Researcher: This site on the SNase-like nuclease from Fulvivirga mixes oily side chains with both kinds of charge. How does a nanobody cover the former without leaving the latter short of partners?

The target sequence is: MFSLLFTILLLFGDGSTSGTFSAKVIKVVDGNTIEVHNSDKEVVLLLLNGVDCPEPGQPAADHAKAFTEKMVLKKKVTIVLHGKDRWGNKLATVLLNGGTNLNHELVKSGLAWAHPSADKTVVSFQEEAKANKLGLWQTEDPTPPWVYKRQQTMMAPKGR

The starting nanobody is: QVQLVESGGGSVQPGGSLRLSCVVSGYTLDDYFHGWFRQVPGKGLEWVSGITVSKGITYYADSVKGRFTISQDNAKNTVYLQMNSLKPEDTAMYYCAALDWDYSGSPDDDYWGKGTQVTVSS

Backbone model:
């Protein structure tokens, strides 16, 4: 259950790529994207690991952002890095004082989908939020954000 | 080399059924969100259905809920779309897609098949 924390801790240099560190949240970009100041006052952009909030323009996007702001904006939090996605974006779990997990709370509240890469725990929280018709789940199968992005481009495929 | 090959399209009467297949090669299925999109000439792409292969979680557009079922057979690297109770408005070119699910993934990183025609008319 804690094996990921041990493997991550051995990979960082200045705390920008992996590891566990304290940081102050200085900006909430959207429900699952934040900027923090690390101990060196550097701005670090973080994506919340395993969860995906509505895209700008989707229903509930503003609610998810406001939830994350209320939970963490201008507060010191513990950042657990999970490495990077294939595009180099840093993925993190954000822990509040007392151990509350922001990533989990978004899904439990029906304000984020379990990302396709999510573990069973995050998936179970999504299923619970669905069963209780929380937030997003007041609609039976709302369009996931990764599908929504493609619909907005209106791109026709060119044979690949 | 990555390839997605659709099959199973054709002509049916309203109320009929078709099963589309998408055979995938050149990557691991669980690295992508697999889905079906459709296009009527002169209109944009419409999302139909998708599946997270590694978790088995299925997704449907409102227009097809209760009529279409997406499924997978990992041994054959194949994703299926069972289409029941077909309506004339389901007439379209159907494309199988593998969407890059990384947070900053671009449509340029997606893989698409060449499509299979479904026609529903009396």
């Amino acid at each position: 259950m804690f094996s990921l924390l041990f493997t991550i801790l051995l990979l960082f240099g200045d705390g920008s790529t992996s590891g566990t560190f304290s940081a102050k949240v200085i900006k909430v970009v959207d429900g699952n994207t934040i900027e923090v100041h690390n101990s060196d006052k550097e701005v670090v952009l973080l994506l919340l690991n395993g969860v995906d909030c509505p895209e700008p323009g989707q229903p509930a996007a503003d609610h998810a952002k406001a939830f994350t702001e209320k939970m963490v904006l201008k507060k010191k939090v513990t950042i657990v890095l999970h490495g990077k996605d294939r595009w180099g974006n840093k993925l993190a779990t954000v822990l509040l004082n007392g151990g509350t997990n922001l990533n989990h709370e978004l899904v439990k509240s029906g304000l984020a989908w379990a990302h396709p890469s999510a573990d069973k725990t995050v998936v179970s929280f999504q299923e619970e939020a669905k069963a209780n018709k929380l937030g997003l789940w007041q609609t039976e199968d709302p369009t996931p954000p990764w599908v929504y992005k493609r619909q907005q481009t209106m791109m026709a495929p060119k044979g690949r | 080399q990555v390839q997605l090959v659709e099959s199973g399209g054709g002509s049916v009467q309203p109320g009929g059924s078709l099963r589309l297949s998408c055979v995938v090669s050149g990557y691991t299925l669980d690295d992508y969100f697999h889905g079906w999109f459709r296009q009527v000439p002169g209109k944009g792409l419409e999302w139909v259905s998708g599946i997270t292969v590694s978790k088995g979680i299925t997704y449907y557009a409102d227009s097809v809920k209760g009529r279409f079922t997406i499924s997978q057979d990992n041994a054959k690297n194949t994703v299926y779309l069972q289409m029941n109770s077909l309506k004339p408005e389901d007439t379209a070119m159907y494309y199988c897609a593998a969407l890059d699910w990384d947070y900053s993934g671009s449509p340029d990183d997606d893989y698409w098949g060449k499509g299979t025609q479904v026609t529903v008319s009396s």

Modeller: We can compare replacements against the incumbent, the best design so far. All structures and binding effects here are computed, not measured. Numbering runs sequentially along each chain, without an antibody scheme.

Researcher: In the binder's CDR3 loop, Ser106 grazes target Trp87 and Arg150, and Tyr111 grazes target Arg160. Would S106G/Y111F tighten or loosen the grip?

Modeller: Neither, the prediction says, so the incumbent stays. Gly106 still brushes target Arg150, and Phe111 has no lasting contact. Both positions seem peripheral.

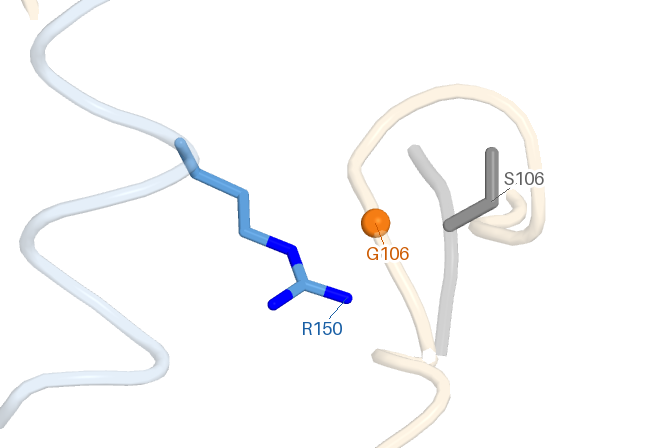
S106G beside target Arg150, with the old side chain gray, the new residue orange and the target blue. Throughout, dashed lines are the polar contacts of just the one model drawn; only those that persist from model to model count as bonds in the text.

Researcher: Binder Tyr32 in CDR1 has no steady partner, Tyr59 in CDR2 rests on target Pro144, and Gly105 skims target Trp87 and Arg150. Is Y32K/Y59P/G105P likely to make the binder stickier?

Modeller: No, it is predicted to be less sticky. No reliable bound arrangement emerges. The prolines may distort the backbone, but no single replacement can be blamed.

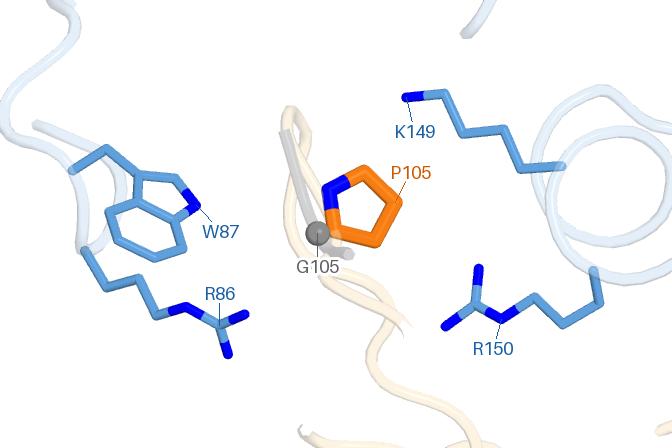
G105P near target Arg86, Trp87, Lys149 and Arg150.

Researcher: In CDR3, Trp101 lies against target His115 and Pro116, while Ser106 remains at the fringe. What is the expected effect of W101Y/S106T?

Modeller: It is expected to enhance binding, and becomes the incumbent. Tyr101 keeps a backbone hydrogen bond to target His115 and adds packing against Ser117, while binder Thr106 only grazes target Arg150. The smaller ring may fit better, though its effect is not isolated.

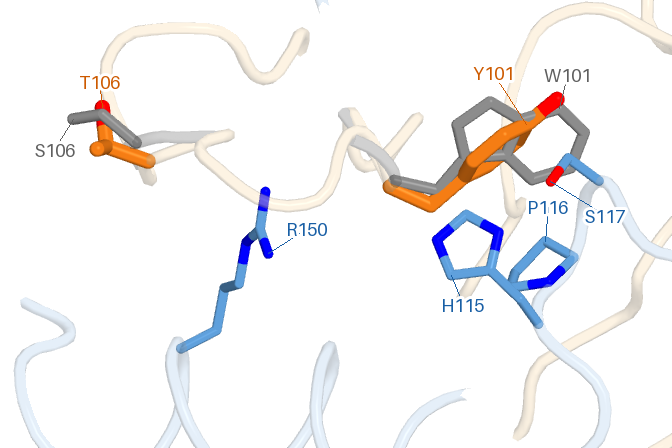
W101Y/S106T with target His115, Pro116, Ser117 and Arg150.

Researcher: Along the loop from that Tyr101, Ser104 hydrogen-bonds to target Asp85 and Trp87. Could Y101V/S104G give a tighter hold?

Modeller: Yes, a tighter predicted hold, and both are carried forward. Val101 meets target Pro116 and Trp146, and the backbones of binder Tyr103 and Gly104 bond to target Asp85. Glycine's flexibility may let the loop settle closer.

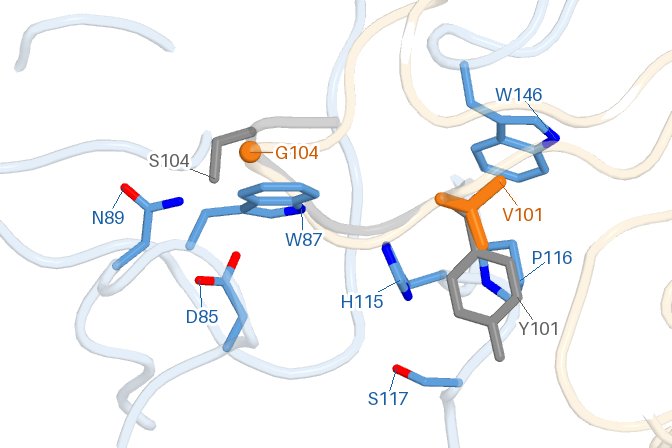
Y101V/S104G with target Asp85, Trp87, His115, Pro116 and Trp146.

Researcher: Val101 now has those contacts, and Asp109, also in CDR3, leans on target Trp87. Can I order V101Y/D109E without worrying about losing binding?

Modeller: No, predicted binding drops. Both new residues keep the old partners, but binder Gly104 loses its bond to target Asp85. Perhaps the added bulk shifts the loop.

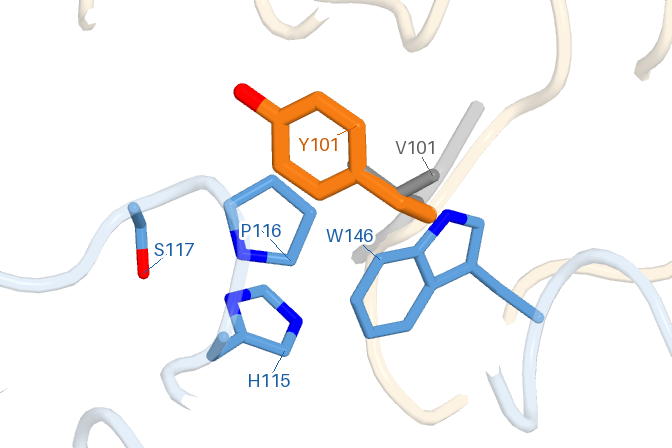
V101Y with target His115, Pro116, Ser117 and Trp146.

Researcher: Ser54 in CDR2 brushes target Pro116, and binder Gly104 bonds to target Asp85. Would S54D/G104Q tighten or loosen the grip?

Modeller: Loosen it, by the prediction. Asp54 finds no steady partner. Gln104 lies against target Trp87 and Asn89, but the loop's backbone bonds to target Asp85 disappear, possibly a poor trade.

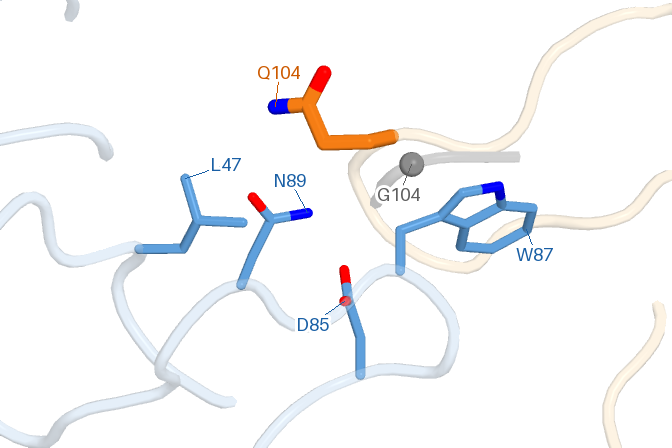
G104Q with target Leu47, Asp85, Trp87 and Asn89.

Researcher: Phe33 in CDR1 sits on target Trp146 and Val147. Is F33Y/G104S, which also replaces that glycine, likely to make the binder stickier?

Modeller: No, it is predicted to be far less sticky. Tyr33 keeps the same neighbours, and Ser104 bonds to target Asp85 and Asn89, while binder Tyr103 loses its bond to Asp85. Burying a hydroxyl on the oily patch may add to the cost.

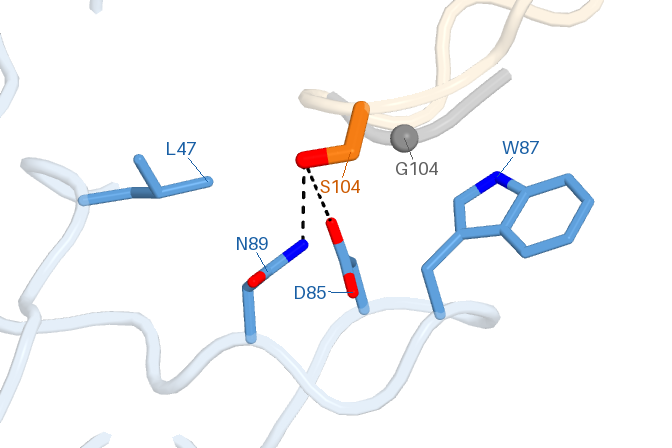
G104S with target Leu47, Asp85, Trp87 and Asn89.

Researcher: Binder Tyr103 nestles among target Leu47, Leu91 and His115, bonding to the backbone of Leu48, Gly50 and Val51. What is the expected effect of changing it and the adjacent glycine, with Y103F/G104S?

Modeller: It is expected to diminish binding. Phe103 still touches target Leu47 but lacks the hydroxyl for those bonds, a plausible cause. Binder Ser104 contacts target Trp87 and Asn89 instead of Asp85, and may contribute.

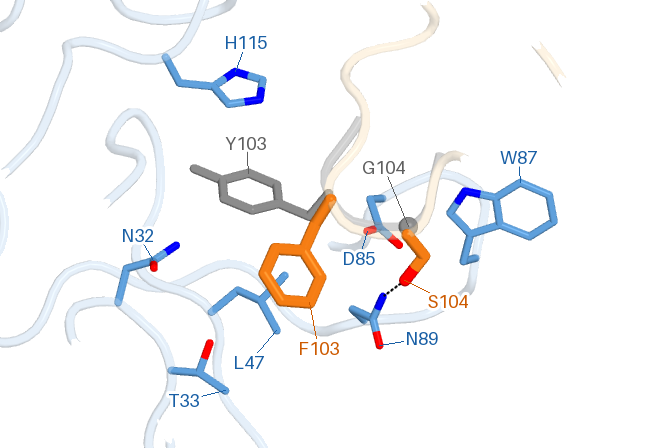
Y103F/G104S with target Leu47, Asp85, Trp87, Asn89 and His115.

Researcher: Could F33Y/Y103L, changing both the ring on target Trp146 and the ring by target Leu47, give a tighter hold?

Modeller: No, a much looser predicted hold. Tyr33 retains its partners, while Leu103 touches target Leu47, Asp52 and His115 without hydrogen bonds. Oily contact alone probably cannot satisfy this pocket. Both rounds containing F33Y fare very badly, though neither isolates it.

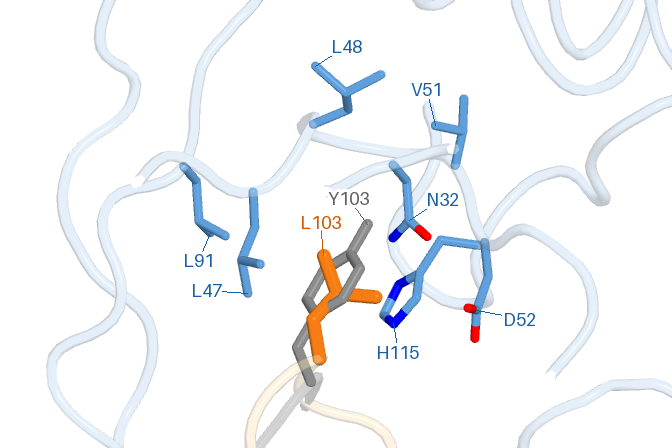
Y103L with target Leu47, Leu48, Val51, Asp52, Leu91 and His115.

Researcher: Lys55 in CDR2 bonds to target Ala118's backbone. In CDR3, Leu99 rests against target Arg150, and Val101 against target Pro116 and Trp146. Can I order K55Y/L99K/V101W without risking binding?

Modeller: No, predicted binding drops sharply. The binder cannot be placed with confidence, so repulsion between its Lys99 and target Arg150 is only a guess.

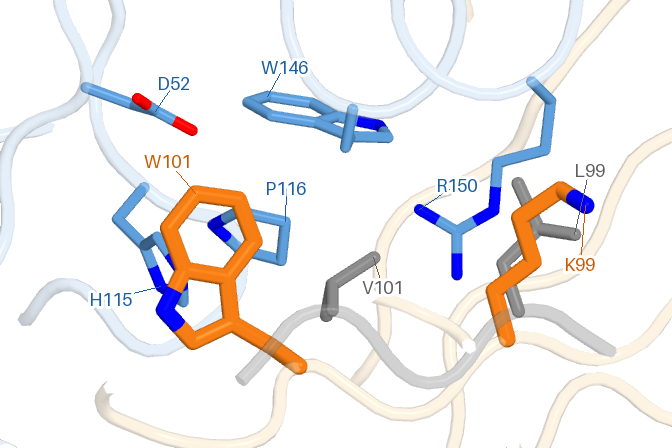
V101W and L99K overlaid on the earlier design's pose, near target His115, Pro116, Trp146 and Arg150.

Researcher: Binder Tyr59 covers target Pro144 and Trp146, and Leu99 still meets target Arg150. Would Y59F/L99Y tighten or loosen the grip?

Modeller: Loosen it greatly, according to the prediction. There is no dependable complex to explain why, although a ring at binder position 99 might crowd the interface.

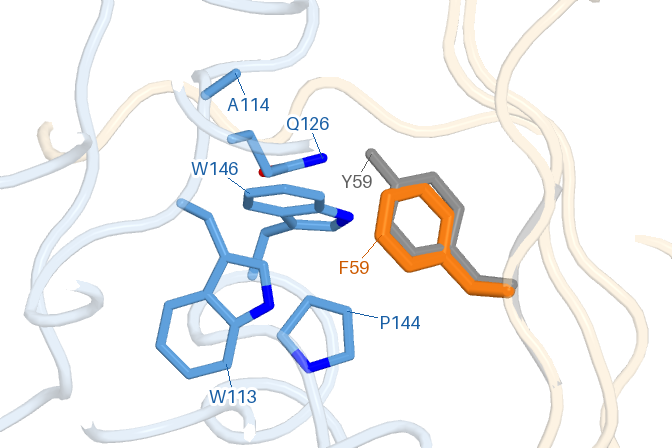
Y59F overlaid on the earlier design's pose, near target Trp113, Gln126, Pro144 and Trp146.

Researcher: Binder Val101 touches target Pro116 and Trp146, while Thr106 hardly reaches target Arg150. Is V101F/T106V likely to make the binder stickier?

Modeller: No, far less sticky as modelled. Phe101 trades packing against target Trp146 for His115, Val106 stays marginal, and binder Lys65 loses a salt bridge to target Glu140. These modest changes do not explain so large a fall.

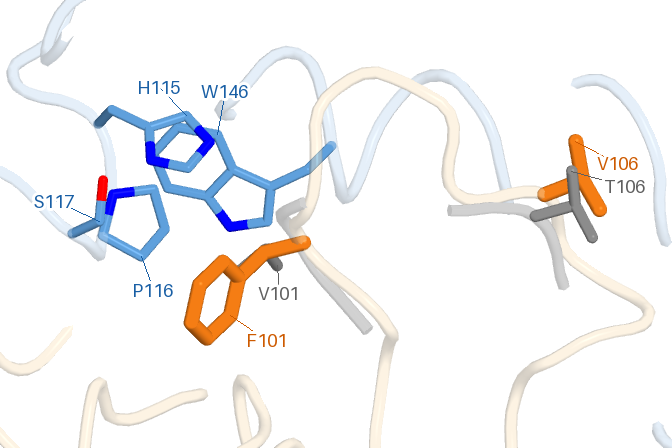
V101F/T106V with target His115, Pro116, Ser117 and Trp146.

Researcher: Asp102 in CDR3 forms a salt bridge with target Arg86 but sits near the like-charged Asp85. Binder Gly105 skims target Trp87 and Arg150. What is the expected effect of D102W/G105D?

Modeller: It is expected to diminish binding. Trp102 moves to target Ser117, and binder Asp105 pairs with target Lys149. That new bridge apparently cannot offset what is lost at Arg86 and elsewhere.

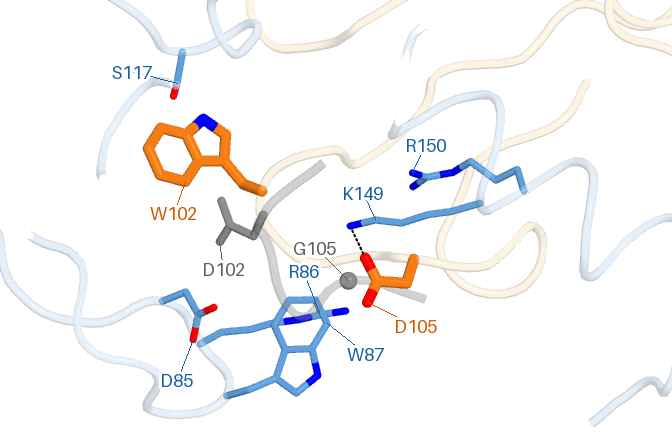
D102W/G105D with target Asp85, Arg86, Trp87, Ser117 and Lys149.

Researcher: Ile57 in CDR2 touches target Val123. Asp100 in CDR3 pairs with target Arg86, touches Trp87 and makes a backbone bond to Arg150. Could I57V/D100N/G105S, again replacing that lightly engaged glycine, give a tighter hold?

Modeller: Yes, the computed hold is tighter, making this the incumbent. Val57 makes only slight contact, Asn100 keeps just the backbone bond, and Ser105 gains a hydrogen bond to target Arg150. Binder Asp102 also escapes its closeness to target Asp85. Those gains may outweigh the lost salt bridge.

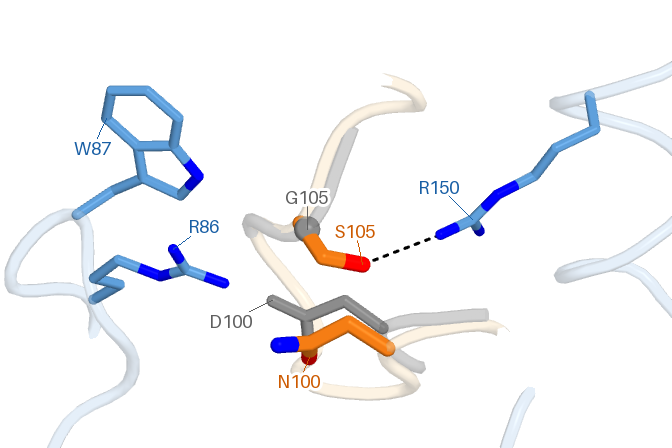
D100N/G105S with target Arg86, Trp87 and Arg150.

Researcher: In CDR3, Leu99 presses on target Arg150, Thr106 grazes it, and Pro107 meets target Met155. Can I order L99E/T106W/P107Y without losing binding?

Modeller: No, predicted binding falls steeply. No trustworthy placement results. Burying a charge, adding bulky rings or removing proline's rigidity could each disturb the loop.

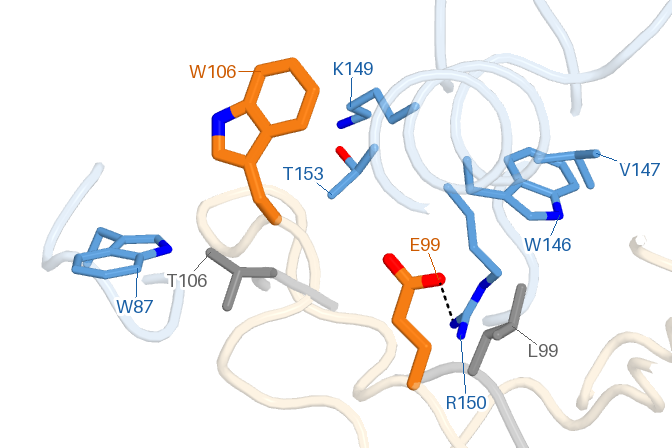
L99E/T106W overlaid on the earlier design's pose, near target Trp87, Trp146, Arg150 and Thr153.

Researcher: In CDR2, Thr52 touches target Pro116, while Lys55 bonds to target Ala118 and lies along Asp119, Lys120 and Val123. Would T52V/K55S tighten or loosen the grip?

Modeller: Tighten it, the prediction says, and both are kept. Val52 stays on target Pro116, Ser55 just brushes target Val123, and binder Tyr59 gains target Trp113. Valine may suit the nonpolar proline ring better, though the contacts do not clearly explain the gain.

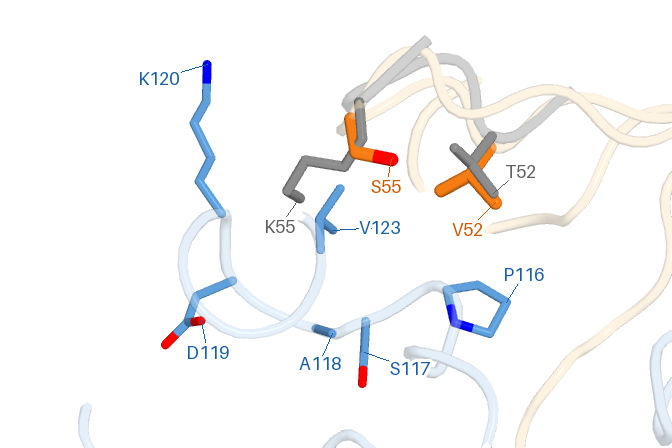
T52V/K55S with target Pro116, Ala118, Asp119, Lys120 and Val123.

Researcher: His34 in CDR1 has no steady target contact, and binder Val101 now touches target His115, Pro116 and Trp146. Is H34N/V101Y likely to make the binder stickier?

Modeller: No, predicted binding is about unchanged, so the incumbent stays. Asn34 remains unengaged, and Tyr101 keeps target His115 and Pro116 but loses Trp146. Tyrosine's effect here seems to depend on the accompanying residues.

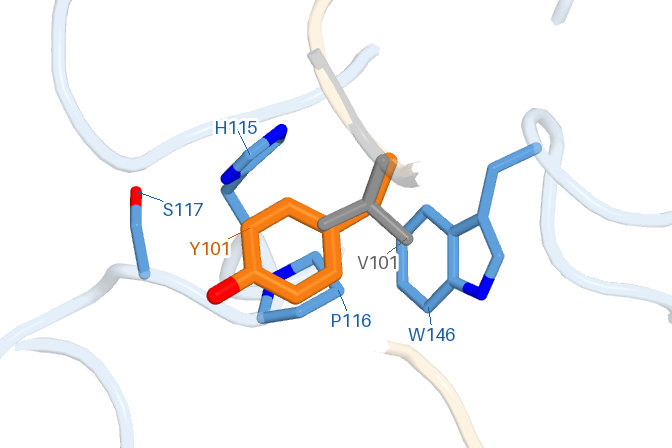
V101Y with target His115, Pro116, Ser117 and Trp146.

Researcher: Which design is best overall?

Modeller: The one carrying T52V/K55S/I57V/D100N/W101V/S104G/G105S/S106T, predicted to bind far better than the start, with a confidently modelled interface.

Its sequence is: QVQLVESGGGSVQPGGSLRLSCVVSGYTLDDYFHGWFRQVPGKGLEWVSGIVVSSGVTYYADSVKGRFTISQDNAKNTVYLQMNSLKPEDTAMYYCAALNVDYGSTPDDDYWGKGTQVTVSS

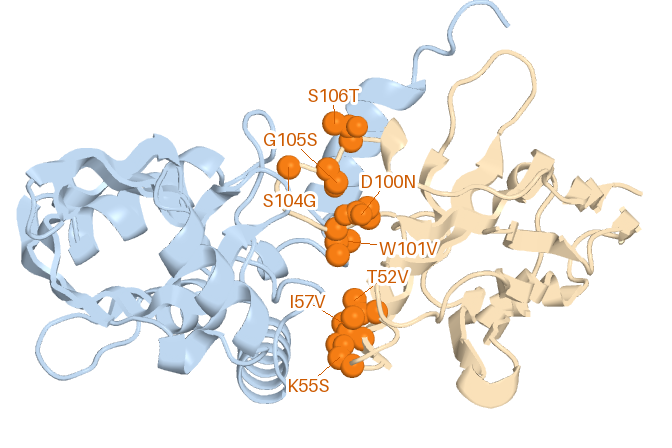
The final complex, with the target pale blue, the binder pale orange and side chains that differ from the start as orange spheres.

Researcher: What does this target want from a binder?

Modeller: The predictions favor a CDR3 anchored by Tyr103, whose ring fills an oily pocket while its hydroxyl can reach the target's backbone. Around it, they favor compact Val101, flexible Gly104, Asp102 facing target Arg86, and small, polar Ser105 bonding to target Arg150. Binder Asp109 and Asp110 also pair with those arginines.

The favored nonpolar contacts put binder Phe33, Tyr59 and framework Trp47 over the target's Pro144, Trp146 and Val147 patch, with binder Val52 on target Pro116 and binder Leu99 along target Arg150.

The predictions argue against designs that put a hydroxyl on binder Phe33, a charge or ring at 99, a side chain at 104 or prolines at 59 and 105, or that give up Asp102 or Tyr103. Because the replacements come in groups, each preference remains an inference.